Researcher: The surface in question is a mostly helical face, with a few adjoining loops, of the terminus macrodomain insulation protein YfbV from Alteromonas, possibly just one domain of it. The binder meant to cover it is a 66-residue minibinder.

The target sequence is MSQSVANIFRDGQAYMNTWPVRKELYAYFPDSRVVATTKFALKVMPPMAVLASAIMINTFGYEYLPQALAIGAFFLSLPMQGLFWLGHRSNQTLPPQLKQWYHNIHAKMSAHGCQISALKSRPHYKELAQLLKVAFEDVDKMFTRNWFQ

The starting binder is QSFFHHFFHFGGFYFFIEILDEIIEEAKKDPDDPFLQAIADPYDDHIDDDDDDDDKKVLKFLGLLP

Predicted structure:
């Protein structure tokens, strides 16, 4: 049980670090918004949890420790919700329209000599994210090839 | 309460995303507001928004733009 939950969060972290966070992708994929928000929450919510809990104890005393912990847990739950969503998302198979698009761009990138992973017959969102990451990371190479090809 | 946890898991995080997006938009319009910039600065660290022309060329290659 705990390994299964840890695997989801690990997959979510990997997916979050794979997905290219480009503002141009916001219109096409909700994943971009979820990734950006989760990264923000991971950075900001731990200190906010400590601060909010400390303020509550300082204002109301140690008899309010359970309430202070509940507030802290709420702040920490936000990045955890994001990671859980991303982990679950990354392991979902692509719907048929995205599967077809994945195959098309994989073929195009392969034809242009991009270093990409082998084509998957049942791709998941993590395979799509990996493909997109290579596409955006190789921008200079793709446009340089257009001049010489 | 199972219902409340389920709602919080999906509805609360989505609501958090929407509020954060609104705050980020307001921060872009008012770069001198220290409150908005304190929220926006950590958020913007995770978004690559340089070189829009190259990103548009990649989007055209991917078939997302005409």
């Amino acid at each position: 049980m705990s390994q299964s939950v840890a695997n989801i969060f690990r997959d979510g972290q990997a997916y979050m670090n794979t997905w290219p966070v480009r503002k141009e992708l916001y219109a096409y994929f909700p994943d971009s918004r979820v990734v950006a928000t989760t990264k923000f929450a991971l950075k900001v919510m731990p200190p906010m949890a400590v601060l909010a809990s400390a303020i509550m104890i300082n204002t109301f005393g140690y008899e309010y420790l359970p309430q202070a912990l509940a507030i802290g847990a709420f702040f920490l739950s936000l990045p955890m919700q994001g990671l859980f969503w991303l982990g679950h998302r990354s392991n979902q198979t692509l719907p048929p329209q995205l599967k077809q698009w994945y195959h098309n761009i994989h073929a195009k990138m392969s034809a242009h000599g991009c270093q990409i992973s082998a084509l998957k017959s049942r791709p998941h969102y993590k395979e799509l994210a990996q493909l997109l990451k290579v596409a955006f990371e190789d921008v200079d190479k793709m446009f340089t090839r257009n001049w010489f090809q | 309460q199972s219902f409340f946890h389920h709602f919080f898991h999906f509805g609360g995080f989505y609501f958090f995303i929407e509020i954060l997006d609104e705050i980020i938009e307001e921060a872009k319009k008012d770069p001198d507001d220290p409150f908005l910039q304190a929220i926006a600065d950590p958020y913007d660290d995770h978004i690559d928004d340089d070189d829009d022309d190259d990103d548009k060329k990649v989007l055209k290659f991917l078939g997302l733009l005409p």

Modeller: All structures here are computed, and each binding change reflects how a prediction rates that mutant's interface, not a measurement. The starting binder, our first baseline, has no reliable placement on the target.

Researcher: Is predicted binding gained or reduced with F16M+D54Q?

Modeller: Neither; it's about unchanged. Met16 replaces a ring with a flexible chain in the binder's second helix, and Gln54 removes a charge from its fourth. The placement stays uncertain, so the baseline stands.

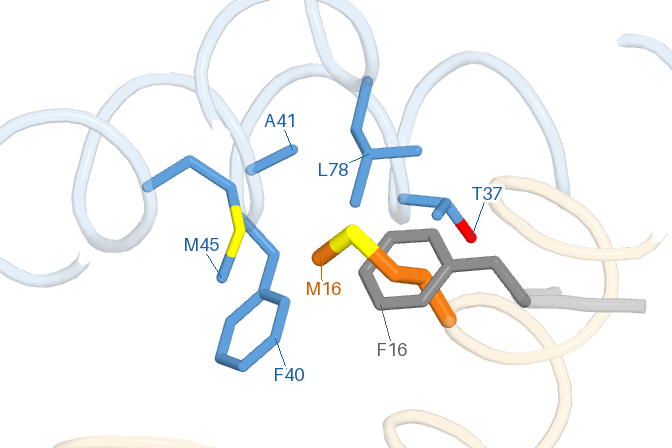
F16M near target Thr37, Phe40, Ala41, Met45 and Leu78, with the old side chain gray, the new one orange and target residues blue. The close-ups each come from a single predicted structure, whose polar contacts are dashed; some don't hold up in repeat predictions, and the text doesn't count them.

Researcher: Would the H46W+D55L mutant bind weaker than the baseline, or stronger?

Modeller: Weaker, most likely. The swaps put large hydrophobic side chains in the binder's third and fourth helices, but there are no dependable contacts to explain the drop.

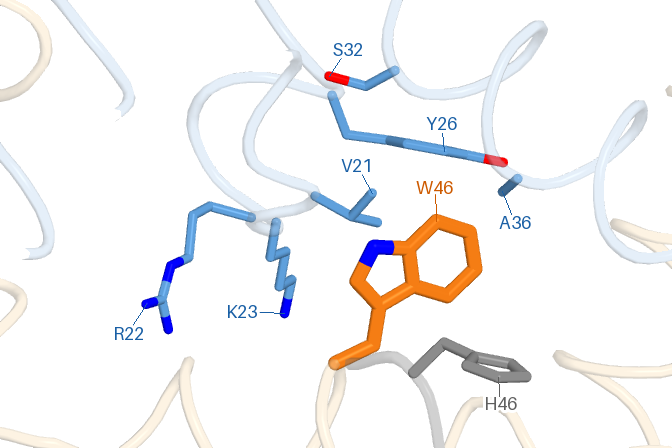
H46W near target Val21, Arg22, Lys23 and Tyr26, with the old binder laid onto the new pose.

Researcher: Does F8W+Y43Q+D55S leave affinity intact?

Modeller: No, predicted affinity drops. The binder gets a larger ring in its first helix, and loses a ring from the third and a charge from the fourth. With the placement still unresolved, I can't say which matters.

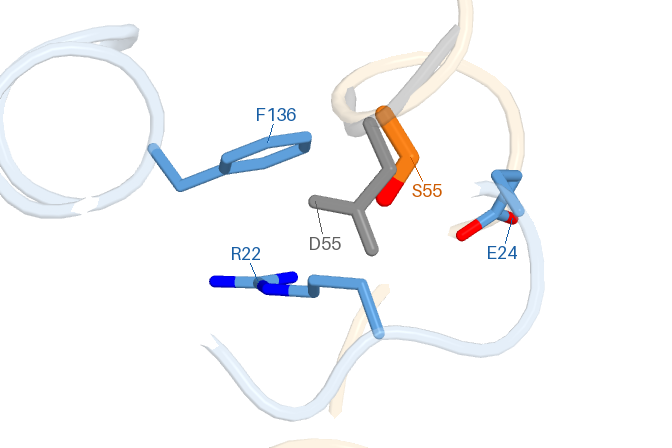
D55S near target Arg22, Glu24 and Phe136.

Researcher: I'd welcome your opinion on whether P42I pushes affinity up or down.

Modeller: Up, in the prediction, and the binder now takes a definite position. Its Ile42 rests against target Phe40, Lys43 and Val44. Proline lacks the backbone NH that helices use for hydrogen bonding, so isoleucine plausibly steadies the third helix while covering a hydrophobic patch. This becomes the baseline.

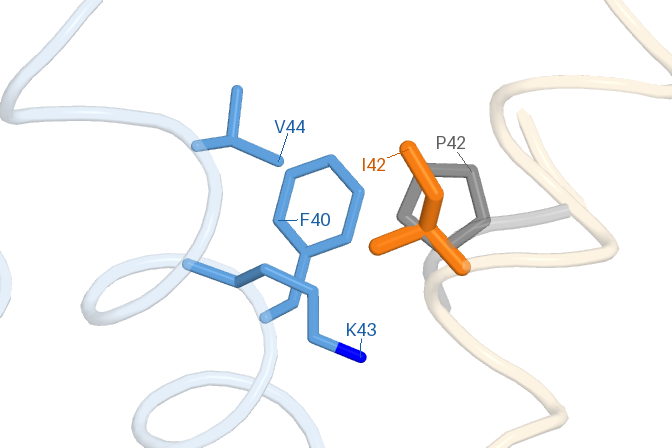
P42I with target Phe40, Lys43 and Val44.

Researcher: Does the H46V+D55V+K57R mutant bind more tightly than the baseline?

Modeller: Yes, it's predicted to, and all three swaps carry forward. Binder Val46 keeps histidine's contact with target Lys39 and adds Ala36. Binder Asp55 had a salt bridge to target Arg22 and touched Phe136, but sat near the like-charged Glu24; valine lies against Glu24 without that repulsion. Binder Arg57 meets target Phe143, as lysine did. Binder Asp48 also gains a hydrogen bond to the backbone of target Val21. No single swap can take the credit.

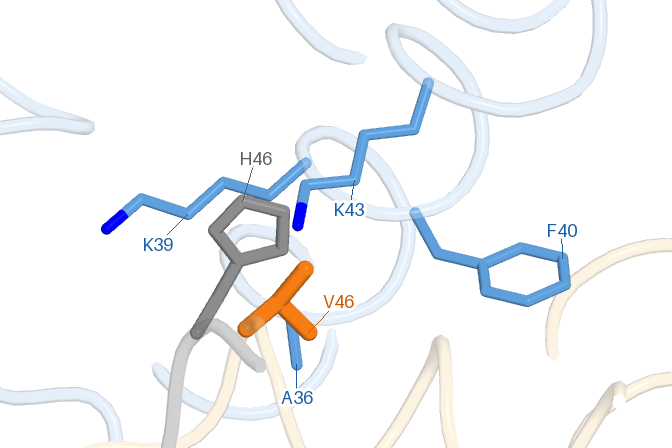
H46V with target Ala36, Lys39, Phe40 and Lys43.

Researcher: With F7H+F8I, is binding gained or reduced?

Modeller: Neither, by the prediction, so the baseline stays. Binder residue 7 moves from target Gln81 to Trp85, while residue 8 leaves Trp85 and finds no steady partner. One contact may simply stand in for the other.

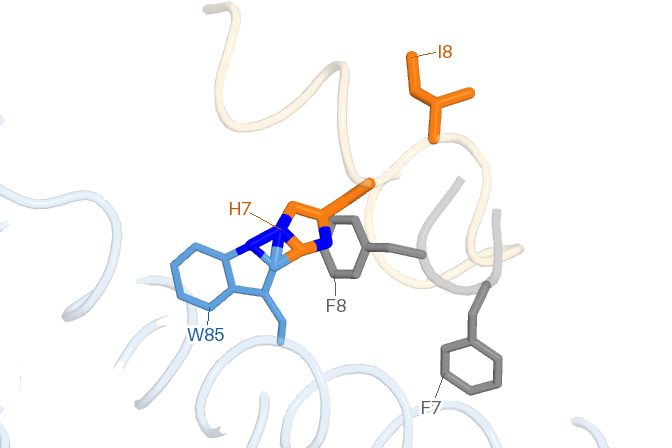
F7H+F8I near target Trp85, with the old binder laid onto the new pose.

Researcher: Would F13W bind weaker or stronger?

Modeller: Weaker, most likely. Binder Phe13, in the second helix, sits among target Val34, Thr37, Thr38, Leu78, Gln81 and Gly82, with its backbone hydrogen-bonded to Gln81. Tryptophan fills much the same site and bonds to the backbone of Leu78, but the Gln81 bond goes, and binder Phe16 loses target Phe40. I infer that the larger ring disturbs the helix's seating. We keep phenylalanine.

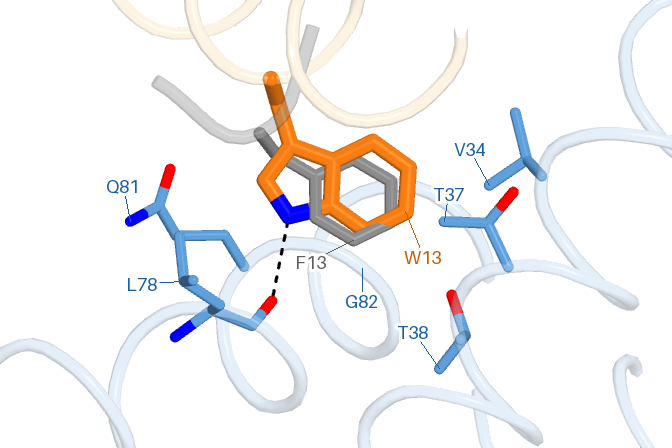
F13W among target Val34, Thr37, Thr38, Leu78, Gln81 and Gly82.

Researcher: Does affinity survive I17L+Y43I+V58A intact?

Modeller: No, predicted affinity falls sharply, and the placement becomes unreliable. In the baseline, binder Ile17 touches target Arg33 and Thr37. Binder Tyr43 hydrogen-bonds to target Tyr26 and covers Ala36 and Phe40, and binder Val58 meets target Ala135, Phe136 and Val139. Isoleucine can't supply tyrosine's hydroxyl and alanine has less reach than valine, so either could be costly.

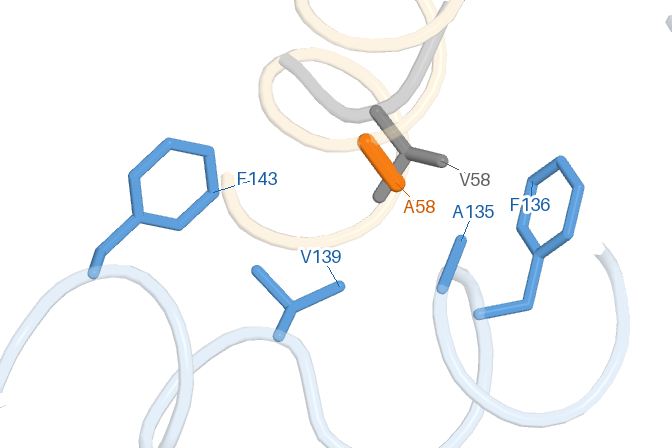
V58A near target Ala135, Phe136, Val139 and Phe143.

Researcher: In your opinion, does L20A+D48E+D54P push affinity up or down?

Modeller: Far down, as modelled, with no clear placement left. Alanine shortens binder Leu20, which covered target Thr37 and Phe40. Glutamate lengthens binder Asp48, a loop residue bonded to the backbone of target Val21. Proline removes binder Asp54's charge beside target Asp140, but may strain the fourth helix. Any of them could contribute.

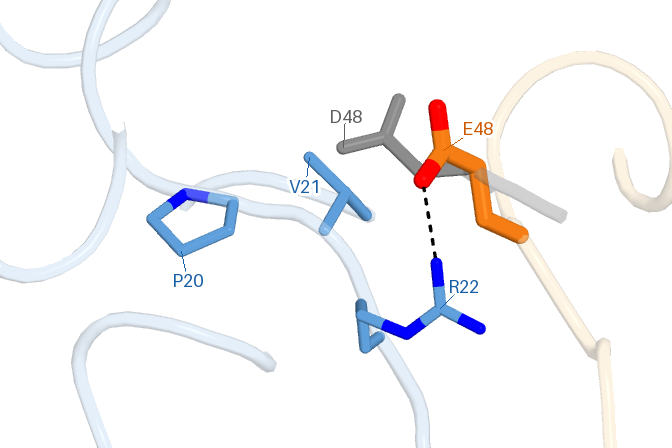
D48E near target Pro20, Val21 and Arg22.

Researcher: Does I17L+D21E bind more tightly than the baseline?

Modeller: Yes, more tightly in the prediction, and it becomes the baseline. Binder Leu17 keeps target Arg33 and Thr37 and also reaches Val34. Binder Glu21 preserves aspartate's salt bridge to Arg33 with a longer side chain that generally suits helices better. Either may help, and I17L now looks an unlikely cause of the earlier collapse.

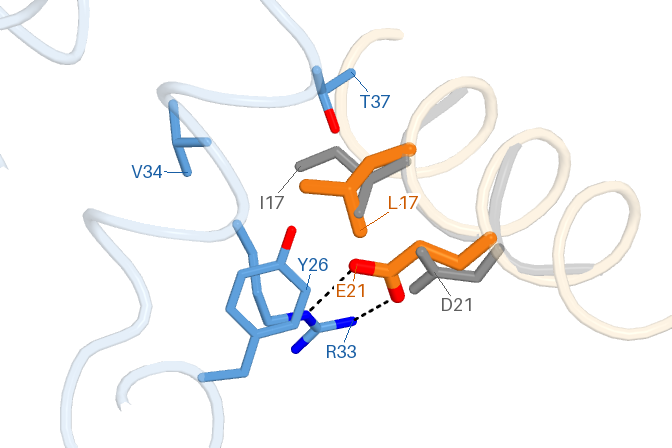
I17L+D21E with target Tyr26, Arg33, Val34 and Thr37.

Researcher: Is binding gained or reduced with F4V+I42V+L64A?

Modeller: Neither; predicted binding is about level, and we keep the baseline. Binder residue 4 trades target Phe84 for Trp85 while keeping His88, and residue 42 keeps target Phe40 but loses Val44. Binder Ala64 gives up leucine's contacts with target Tyr28 and Trp101, and its backbone bond moves from the former to the latter. Binder Leu65 steps in against both rings, perhaps compensating.

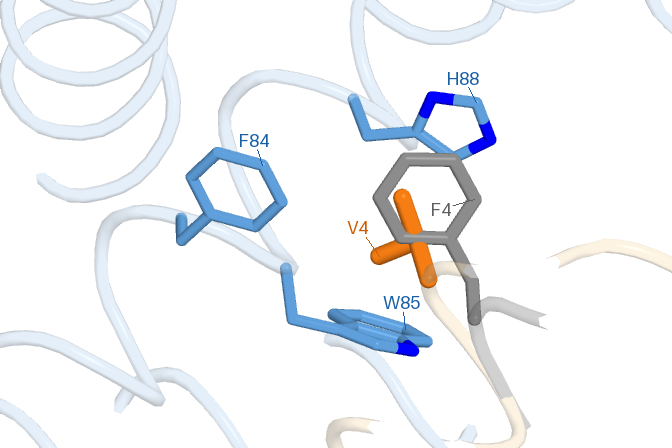
F4V near target Phe84, Trp85 and His88.

Researcher: Would F4Q+E21D+V46F be weaker than the baseline, or stronger?

Modeller: Weaker, most likely. Binder Gln4 loses the ring's contacts with target Phe84 and His88, while Asp21 still pairs with target Arg33. Binder Phe46 leaves target Ala36, keeps Lys39 and reaches Phe40 and Lys43, and nearby Asp48 loses its side-chain bond to target Val21. Bulk at 46 may disturb that loop, though the swaps aren't separated.

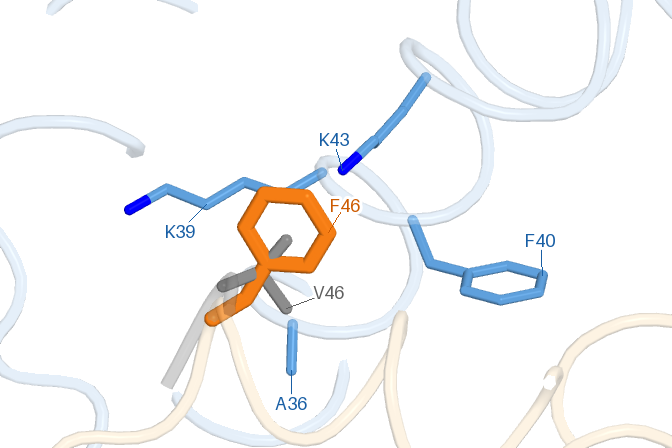
V46F with target Ala36, Lys39, Phe40 and Lys43.

Researcher: Does F13E+D48Y+R57K leave affinity intact?

Modeller: No, computed affinity drops, and the binder shifts. Its Glu13 makes no steady contact, plausibly because a charge suits that largely nonpolar site poorly. Binder Tyr48 only grazes the target loop, losing the bonds to Val21, while Lys57 retains target Phe143. Binder Phe16 slides from target Thr37, Phe40 and Ala41 toward Gln81 and Gly82.

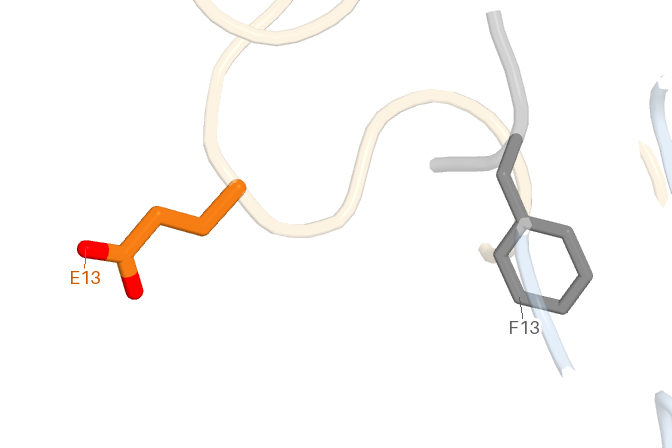
F13E, with the old binder laid onto the new pose and no target residue close enough to draw.

Researcher: What's your view on Y43T+D50S+L62V: affinity up or down?

Modeller: Down steeply, the prediction says, and the placement is uncertain. Threonine is probably too short for binder Tyr43's bond to target Tyr26. Serine can't form binder Asp50's salt bridge to target Arg22. Valine shortens binder Leu62, which lay against target Ile105 and Leu132. The blame can't be divided.

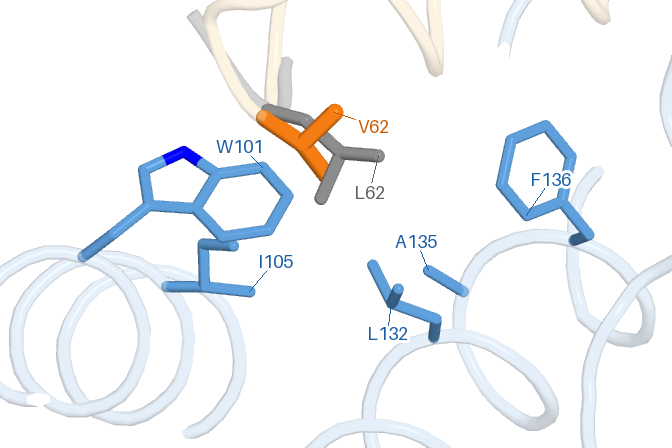
L62V near target Trp101, Ile105, Leu132, Ala135 and Phe136.

Researcher: Does the E21K+L62E mutant bind more tightly than the baseline?

Modeller: No, far less tightly as modelled, with no trustworthy placement. Binder Lys21 would face target Arg33 with a like charge in place of a salt bridge, and binder Glu62 would bring a charge to the target's hydrophobic Ile105 and Leu132. Both are plausible penalties.

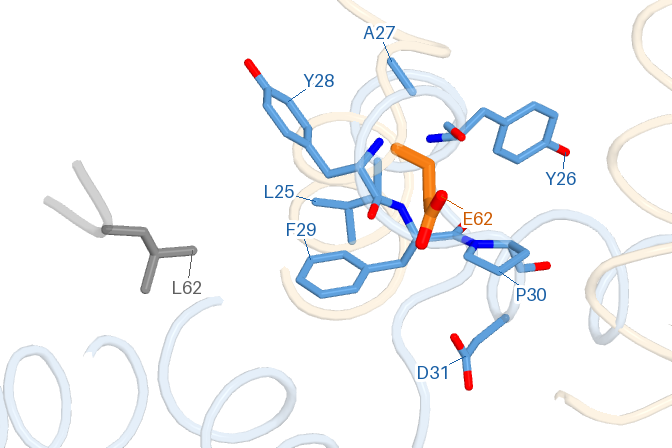
L62E laid onto the earlier design's pose, near target Leu25, Tyr26, Tyr28 and Phe29.

Researcher: Do we gain or reduce binding with F13Y+L20N?

Modeller: Predicted binding is greatly reduced. Binder Tyr13 keeps the ring's contacts and adds hydrogen bonds to target Val34 and Thr38, but loses its backbone bond to Gln81. Binder Asn20 keeps target Phe40 but loses Thr37, and Asp48's side chain lets go of target Val21. The new bonds may not repay the cost of placing polar groups on a hydrophobic surface.

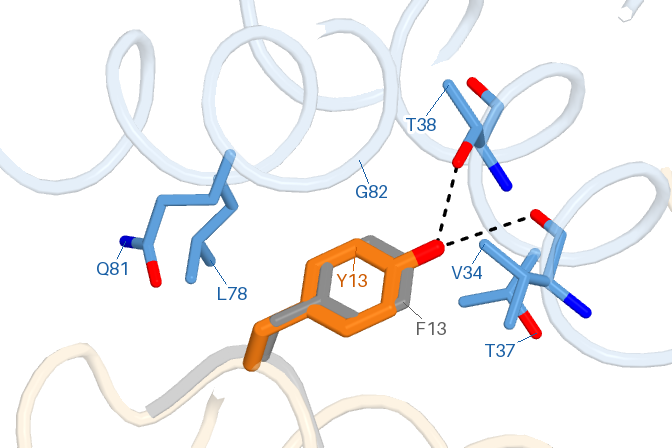
F13Y among target Val34, Thr37, Thr38, Leu78, Gln81 and Gly82.

Researcher: Would E21V+L64V bind weaker or stronger?

Modeller: Much weaker, most likely, and the placement is again unclear. Binder Val21 can't form the salt bridge to target Arg33, and Val64 shortens the leucine that lay against target Tyr28 and Trp101. Alanine was tolerated at 64 in another mutant, so I suspect the lost charge, without proof.

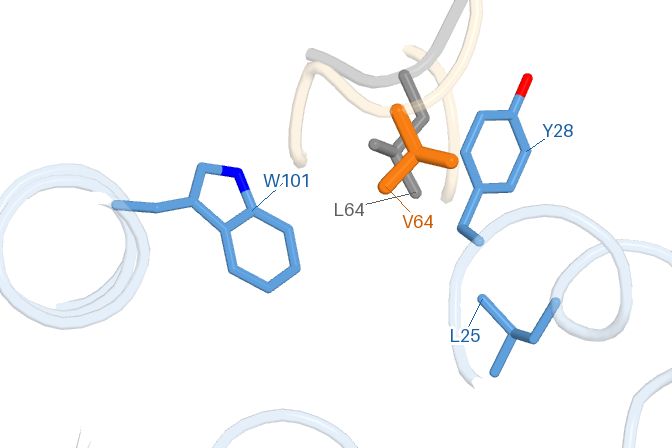
L64V near target Leu25, Tyr28 and Trp101.

Researcher: Does F10Y leave affinity intact?

Modeller: Yes, predicted affinity is intact. Binder Phe10, in the first helix, has no steady partner, whereas tyrosine touches target Phe84 and Trp85. Those contacts bring no evident gain, so the baseline stays.

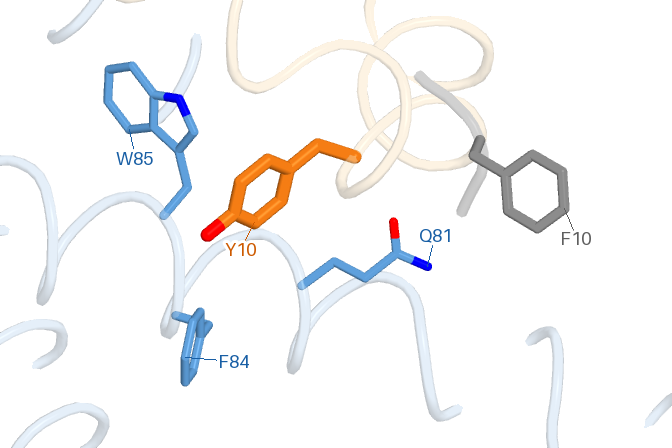
F10Y near target Gln81, Phe84 and Trp85, with the old binder laid onto the new pose.

Researcher: I'd welcome your opinion on whether F10Y+G12P+D54K pushes affinity up or down.

Modeller: Up, in the prediction, and all three are kept. Binder Tyr10 has no steady contact here. Binder Gly12 only brushed target Leu78 and Gln81, whereas proline rests against Phe74. Binder Lys54 removes the like charge near target Asp140 and hydrogen-bonds to the backbone of Phe136, although binder Asp50 loses its salt bridge to target Arg22. Since F10Y alone was neutral, the gain probably involves G12P, D54K or both.

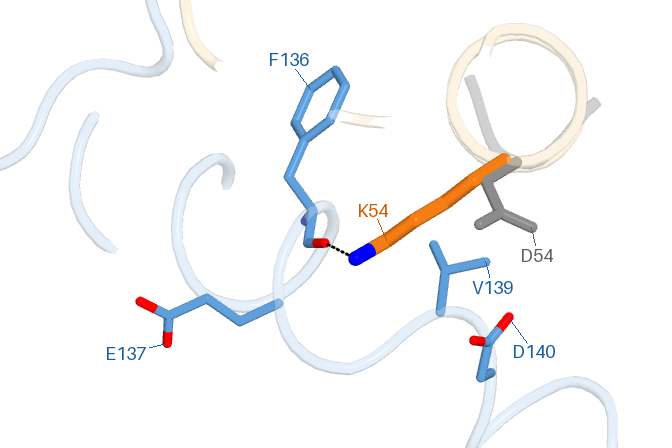
D54K with target Phe136, Glu137, Val139 and Asp140.

Researcher: Which design is best overall?

Modeller: That last mutant, which combines F10Y+G12P+I17L+D21E+P42I+H46V+D54K+D55V+K57R. It has a confidently modelled interface and is predicted to bind far better than the start.

Its sequence is QSFFHHFFHYGPFYFFLEILEEIIEEAKKDPDDPFLQAIADIYDDVIDDDDDDKVKRVLKFLGLLP

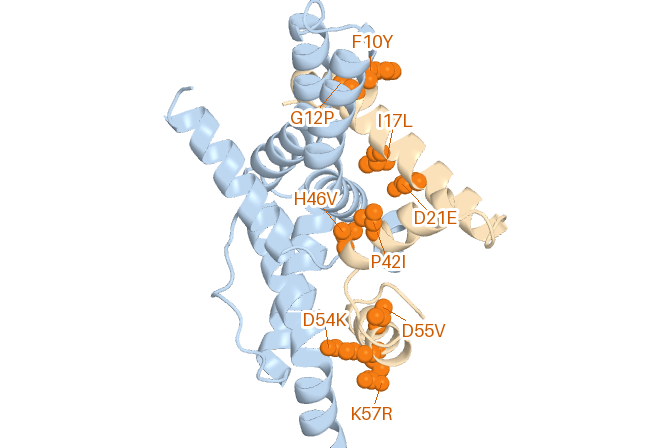
The final complex, with the target pale blue, the binder pale orange and side chains that differ from the start as orange spheres.

Researcher: So what does this target want from a binder?

Modeller: The predictions favor hydrophobic cover of the target helix bearing Val34, Thr37 and Phe40. The binder's second helix supplies Phe13, Phe16, Leu17 and Leu20, and its third supplies Ile42, a compact Val46 and Tyr43, whose hydroxyl reaches target Tyr26. Binder Val58, Phe61 and Leu62 cover another patch around target Ile105, Met109, Leu132 and Phe136.

They also favor matched polar partners: an acid at binder position 21 for target Arg33, binder Asp48 against the backbone of target Val21, and binder Lys54 and Arg57 near target Asp140, with Arg57 forming a salt bridge. The first helix appears more forgiving.

The clearest things to avoid are proline at binder position 42 and tryptophan at 13, each compared on its own. Combined swaps also argue against polar side chains at 13, 20 and 62, large rings at 46, and losing Tyr43, Asp48 or the negative charge at 21.